A protein surface that mixes nonpolar and charged side chains poses a double problem: a binder must cover the greasy parts without stranding a charge away from water or a partner. The target here, an HxlR-family transcriptional regulator from Paenibacillus, presents such a surface, built mostly from helices. The binder is a 63-residue minibinder that meets it mainly through the second of two helices.

Target sequence: MSIDHFGEGFCMEAYRRATYQMPFEATINCVCGKWKPYILCHLLAESIVSGGSVRYGELLRLIPTVTKRMLTLHLRELERDGLIKRVIVDELPLRVDYSITEHGKSVYKLLMTMIEWGKTHLTMLEEQELKR

Starting binder: SAEARLRRLEEIMRKAEEAMEEIERRAEETGRPWNDFQSILYHFLAVLYDKARAEYERVARAQ

Here is the predicted structure of the unmutated complex.
Amino acid sequence: MSIDHFGEGFCMEAYRRATYQMPFEATINCVCGKWKPYILCHLLAESIVSGGSVRYGELLRLIPTVTKRMLTLHLRELERDGLIKRVIVDELPLRVDYSITEHGKSVYKLLMTMIEWGKTHLTMLEEQELKR
Amino acid sequence: SAEARLRRLEEIMRKAEEAMEEIERRAEETGRPWNDFQSILYHFLAVLYDKARAEYERVARAQ
């Protein structure tokens, strides 16, 4: 265990950089993006229902307006970040499926927390409107 | 067992439907456009419901 982790000689500037640049930004980069939440939702739903995987072609069909280029890019990013994994199905022609990882399942809790905060926020906005 | 799976799938469908109806009801009451998180949640619930329904029908027919 190093001094860097226990705050002897604590530096607010280093703390601020580490806090904002590493954990928060990393989280945002993993989950935020136009198509990433929808990809994760489909894979999570499949995991919940069957424990299975989802074919690339099915994802392309199920997510309206996504292009092949954007879907492929987002899948690569999600795989790089360890939220999903590729599953090679031994068929002819060769088929590629995707499934959510255990780390990716933890994103569900984050998304639900964000949604719950949003519900509370909308209620607060409504109450402000009624008091005006 | 198949019976237990069917009951679990029914529970998933019921909870998903109830949550979707709540989001719809809230959106009607406020009259505001859905935010990104409401849209994502509703999409997830709809996908979950549809997958659970399809699996329920598959398992039920296998009985």

All structures and binding effects here come from computational prediction, not measurement. Each candidate carries mutations in the binder and is compared with the parent, the best design so far.

The first candidate is Q38E, at a glutamine in helix 2 that rests on target L122. Swap it in and the predicted binding ends up about like the parent's. The candidate cannot be placed confidently, so its contacts are unknown, and the starting design remains the parent.

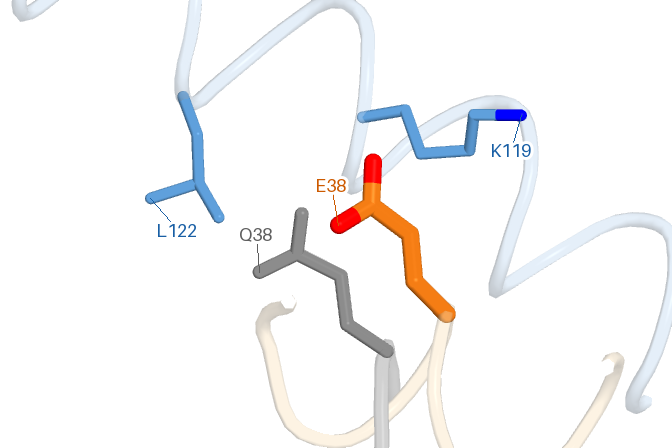
Q38E near target K119 and L122, with the old side chain gray, the new one orange and target residues blue. Dashes in these pictures mark polar contacts in a single prediction; the discussion ignores those that don't recur across predictions.

Next comes R8K/I40L/F44M/K51L. R8, in helix 1, hydrogen-bonds to the backbone of target I48. In helix 2, I40 touches target P37, F44 lies against target C41, L44, A45, I48 and Y108, and K51 forms a salt bridge with target E46. The set makes for a worse predicted binder, with no reliable pose. Losing the ring or the charge could be responsible, but the effects cannot be separated.

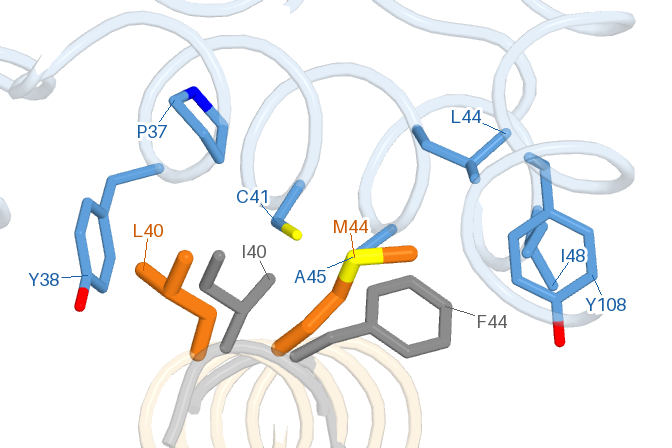
F44M and I40L laid onto the parent's pose, near target P37, C41, L44 and Y108.

L41N replaces a helix 2 leucine that leans on target I115. This candidate is predicted to outperform the parent, and takes its place. The asparagine finds no steady partner, but the pose shifts: binder I40 now meets target I115, while binder R26, F37 and Q38 lose their hold on target T123, M114 and L122, respectively. Removing the leucine may let the helix settle differently, although the contacts do not explain the gain.

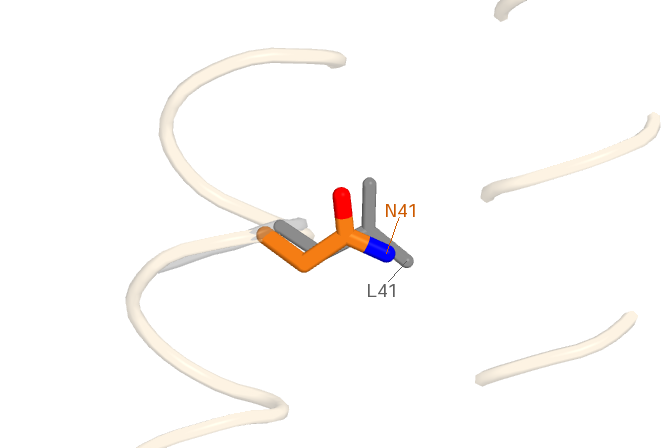
L41N, with the old binder laid onto the new pose.

R8D/I40M/L48K/E55D alters R8 again, along with I40, now against target M112 and I115; L48, against target A45 and I48; and E55, against target V49. With these swaps, the binder ends up far weaker in prediction and has no dependable pose. A lysine on a nonpolar patch is a plausible liability, though any of the mutations may contribute.

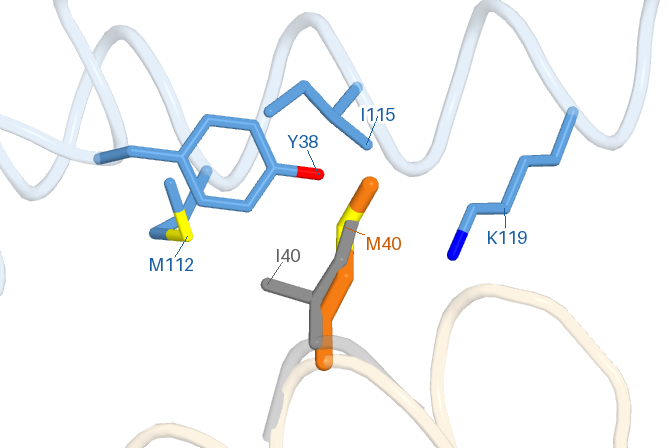
I40M laid onto the parent's pose, near target Y38, M112, I115 and K119.

H43Y changes a helix 2 histidine that only grazes target Y38, C41 and H42. Against the target, it makes for a far better predicted binder and becomes the parent. The tyrosine packs against all of these residues and hydrogen-bonds to target H42, while binder F44 gains contact with target Y108. The longer aromatic side chain probably fills space that histidine leaves open, while still offering a polar group.

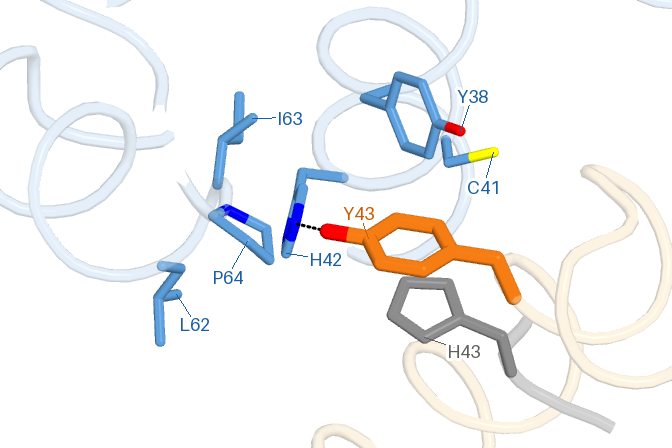
H43Y beside target Y38, C41 and H42.

In R5F/D36Q/I40V/F44Y, the original R5 brushes target V49 and S50, and D36 brushes target K119. I40 sits against target P37, Y38, M112 and I115, and F44 against target C41, L44, A45 and Y108. The candidate is predicted to fall far short of the parent, and its placement is uncertain. A hydroxyl at 44 or a shorter side chain at 40 might spoil the packing, but neither is tested alone.

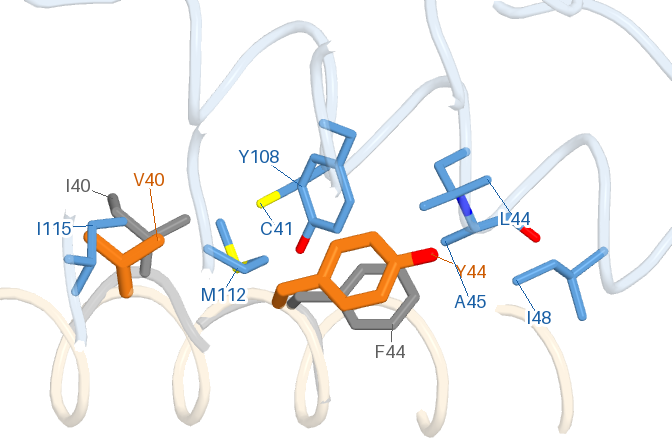
F44Y and I40V laid onto the parent's pose, near target C41, L44, Y108 and I115.

E55R reverses the charge of the helix 2 residue lying against target V49. Swap it in and the binder is expected to bind about as the parent does, so it is not kept. The arginine touches target V49 and S50 without forming a salt bridge, which suggests that charge matters little here.

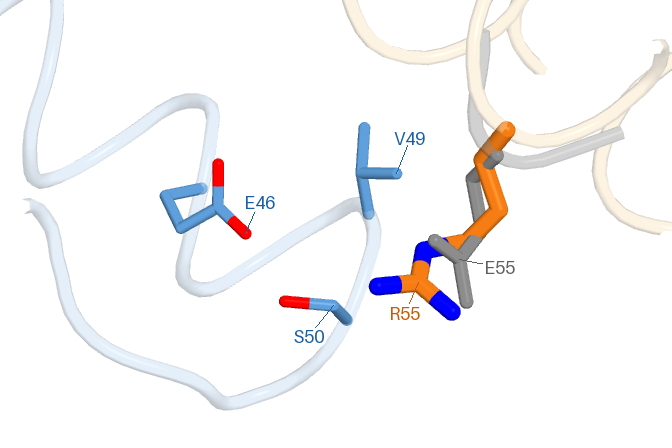
E55R near target E46, V49 and S50.

F37L shrinks a helix 2 side chain that has no consistent target contact in this parent. It makes for essentially unchanged predicted binding, and the parent stands. The leucine also fails to engage the target, which probably accounts for the indifference.

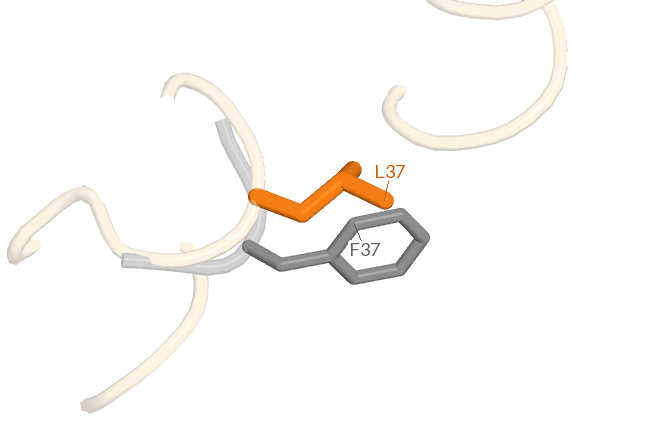
The F37L mutation in the binder.

A52W puts the largest side chain in place of a helix 2 alanine that just reaches target V49. The candidate is predicted to underperform the parent by a wide margin, and no trustworthy pose emerges. There may be no room for an indole: a light contact need not mean an empty pocket.

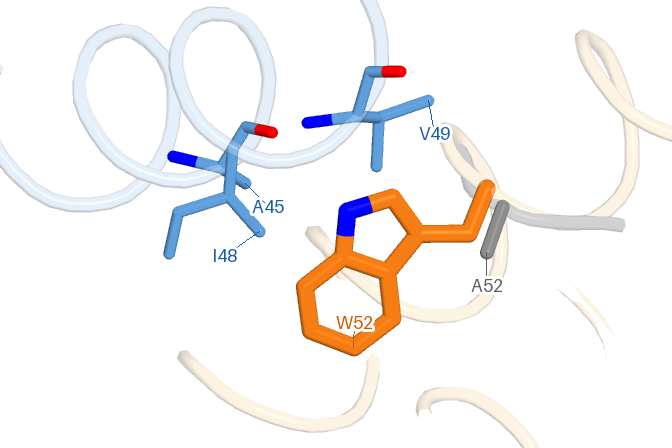
A52W laid onto the parent's pose, near target A45, I48 and V49.

R5I replaces the helix 1 arginine that skims target V49 and S50. With isoleucine, the binder ends up level with the parent in predicted binding, and the mutation is set aside. The new residue has no steady target contact, consistent with a peripheral position.

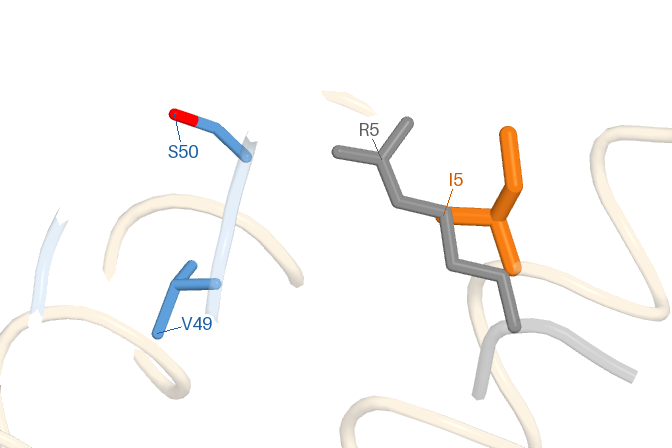
R5I near target V49 and S50.

L9H, also in helix 1, changes a leucine in slight contact with target V49. It makes for a worse predicted binder. The histidine does pack against that valine, so lost contact is not the explanation. A polar ring may suit this nonpolar neighbor, or the binder's own core, less well than leucine.

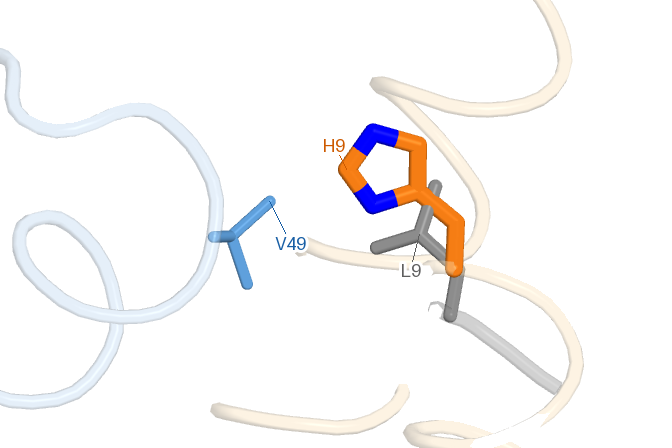
L9H beside target V49.

K51D reverses a lysine that lies along target H42, A45 and E46 and forms salt bridges with target E46 and E58. The candidate is predicted to trail far behind the parent and lacks a convincing pose. Aspartate presumably forfeits both salt bridges and brings its own negative charge near the glutamates.

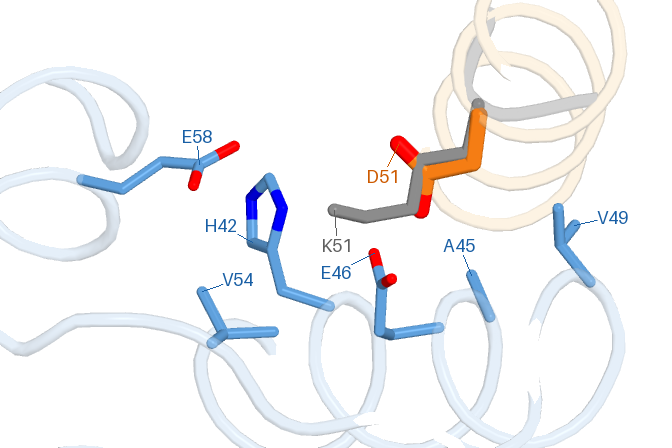
K51D laid onto the parent's pose, near target H42, E46 and E58.

L48F enlarges the leucine resting on target A45 and I48. Swap it in and the binder ends up weaker in prediction. The ring contacts target C41, L44 and A45, and the surroundings rearrange. Some new contacts appear, but binder I40 loses target I115, binder Y43 loses target C41, and binder F44 loses target L44. The extra bulk seems to displace well-seated neighbors.

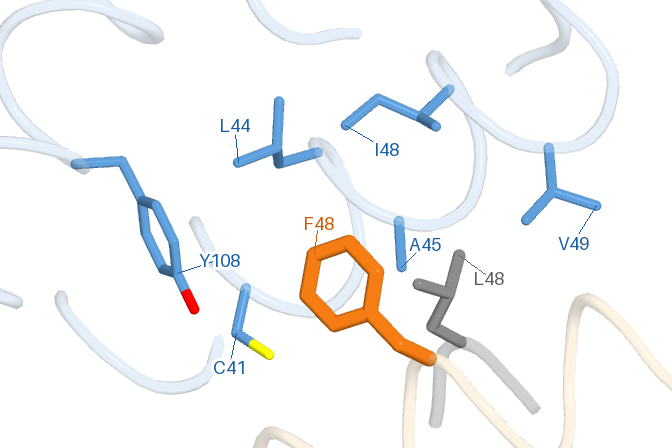
L48F among target C41, L44, A45 and I48.

F44S removes the ring that covers target C41, L44, A45 and Y108. This makes for a far worse predicted binder, one that cannot be positioned with confidence. A small polar serine would leave that largely hydrophobic patch uncovered, and since the mutation stands alone, it points to F44 as an anchor.

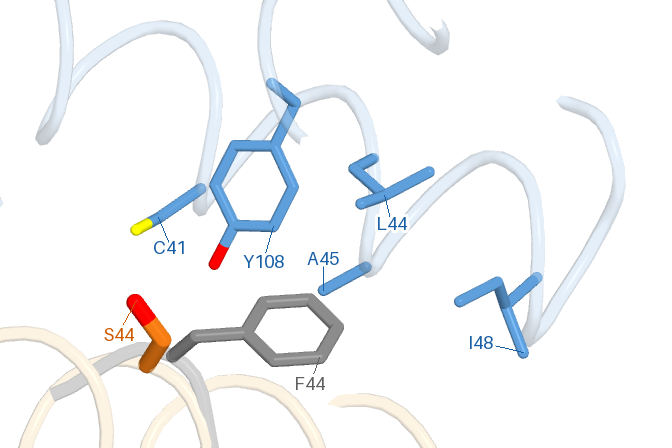
F44S laid onto the parent's pose, near target C41, L44, A45 and Y108.

K51I returns to the lysine paired with target E46 and E58, this time with an uncharged replacement. It is predicted to underperform the parent severely. Isoleucine packs against target A45, E46 and V49 but can form no salt bridge. Taken with K51D, this suggests that the position needs its positive charge and that packing cannot substitute.

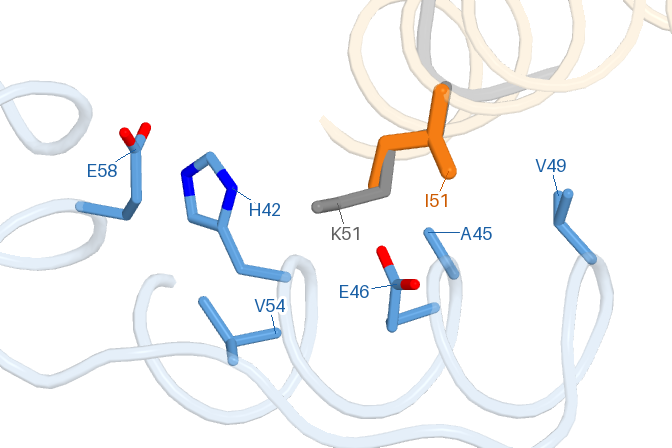
K51I near target A45, E46, V49 and E58.

R26E/D36K/F37L/Q38E changes R26 in helix 1 and a stretch at the start of helix 2. D36 lightly touches target K119, and the others have no steady target contact. Swap in the set and the binder ends up far stronger in prediction, becoming the new parent.

Binder E26 forms a salt bridge with target K119, and binder K36 hydrogen-bonds to the backbone of target C32 and G33. Binder L37 nestles among target V31, C32, L111, M114 and I115, and binder E38 rests on target I115. Elsewhere, binder R32 packs on target L122, and binder N41 touches target I115 and hydrogen-bonds to target Y108, although binder I40 leaves target I115. F37L and Q38E were each neutral alone, the latter in the starting design. The charge reversals may help seat the leucine, but the credit belongs to the whole set.

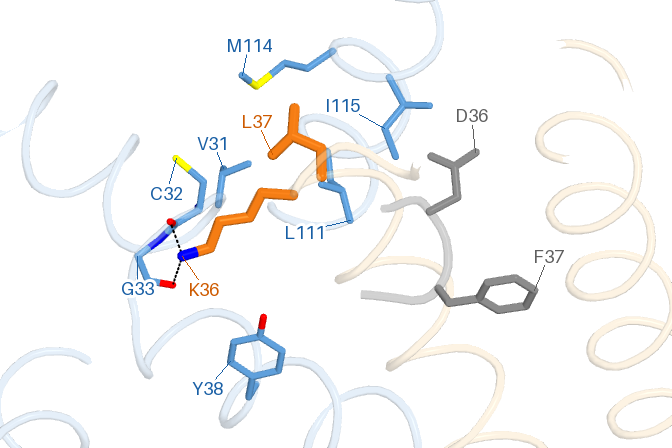
F37L and D36K near target V31, C32, G33 and M114, with the old binder laid onto the new pose.

R32W/L37M/I40Y/N41V alters that same region. R32, in the binder's loop, touches target L122 and pairs with target E126; L37 fills its hydrophobic patch; I40 lies on target P37 and Y38; and N41 bonds to target Y108. The set makes for a far worse predicted binder. W32 trades the salt bridge for a hydrogen bond, M37 retains only target M114 and I115, and Y40 keeps only target P37. V41 meets target M112 and I115 but loses the bond to Y108, and binder K36 releases target G33. Any of these losses could matter.

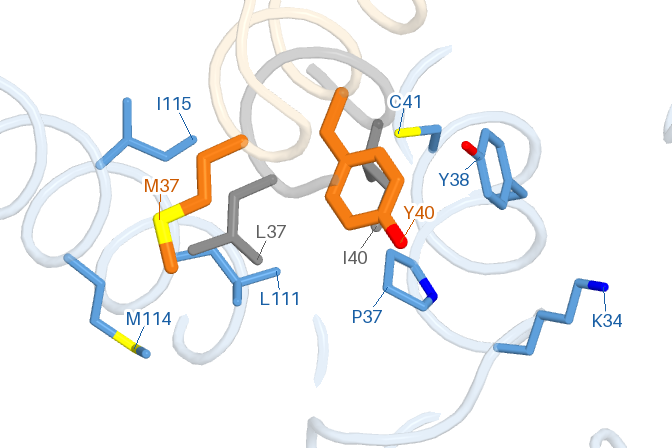
I40Y and L37M near target P37, Y38, M114 and I115.

R32Q/L37M/Y43W/F44L changes R32 and L37 again, together with Y43, which is bonded to target H42, and F44, which spans the patch from target C41 to Y108. The candidate is predicted to rank far below the parent. Q32 and M37 make no steady contact, W43 keeps its packing but not the hydrogen bond, and L44 in the binder no longer reaches target A45 or I48. Binder E26 and K36 also lose their links to target K119 and C32. The region around the loop appears to loosen, though no single mutation can be blamed.

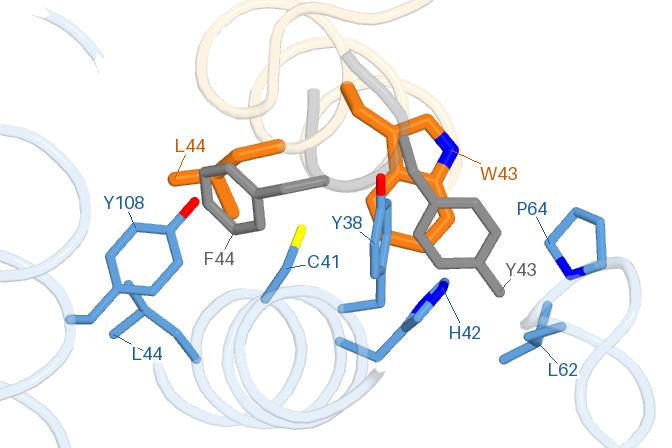
Y43W and F44L near target Y38, C41, H42 and Y108.

E55I makes the glutamate against target V49 nonpolar. With it, the binder ends up matching the parent's predicted binding, and the parent is retained. Isoleucine keeps the same contact, and binder I40 picks up target C32. As with E55R, the position appears tolerant.

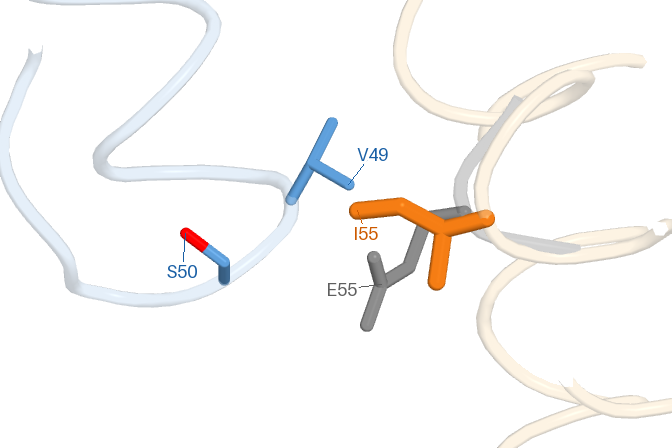
E55I beside target V49 and S50.

The best design therefore carries R26E/D36K/F37L/Q38E/L41N/H43Y. It has a confidently modelled interface and is predicted to bind far better than the starting design.

Final binder: SAEARLRRLEEIMRKAEEAMEEIEREAEETGRPWNKLESINYYFLAVLYDKARAEYERVARAQ

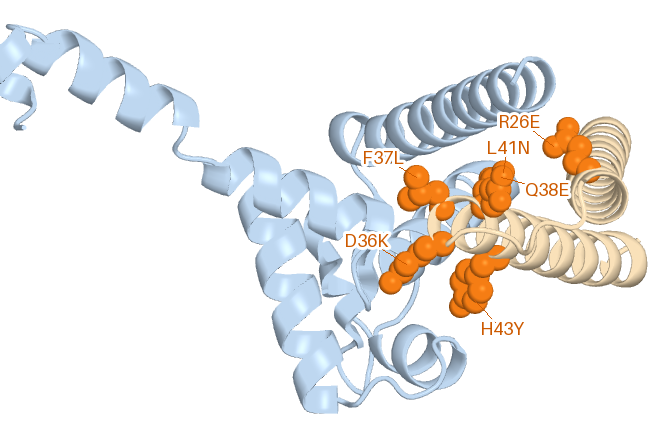
The final complex, with the target pale blue, the binder pale orange and the side chains that differ from the start as orange spheres.

For this target, the predictions favor a nonpolar center on binder helix 2: phenylalanine at 44 over target C41, L44, A45 and Y108, leucine at 48 against target A45 and I48, and tyrosine at 43 to pack and hydrogen-bond at target H42. Position 51 needs a positive side chain facing target E46 and E58, and position 41 does better with asparagine than leucine. Binder E26, K36, L37 and E38 are favored as a group, pairing with target K119, bonding to the backbone at target C32 and G33, and covering the patch around target M114 and I115. Binder positions 5 and 55 tolerate the changes tried. The predictions argue against added bulk at 48 or 52, a small polar residue at 44, histidine at 9, and loss of the positive charge at 51.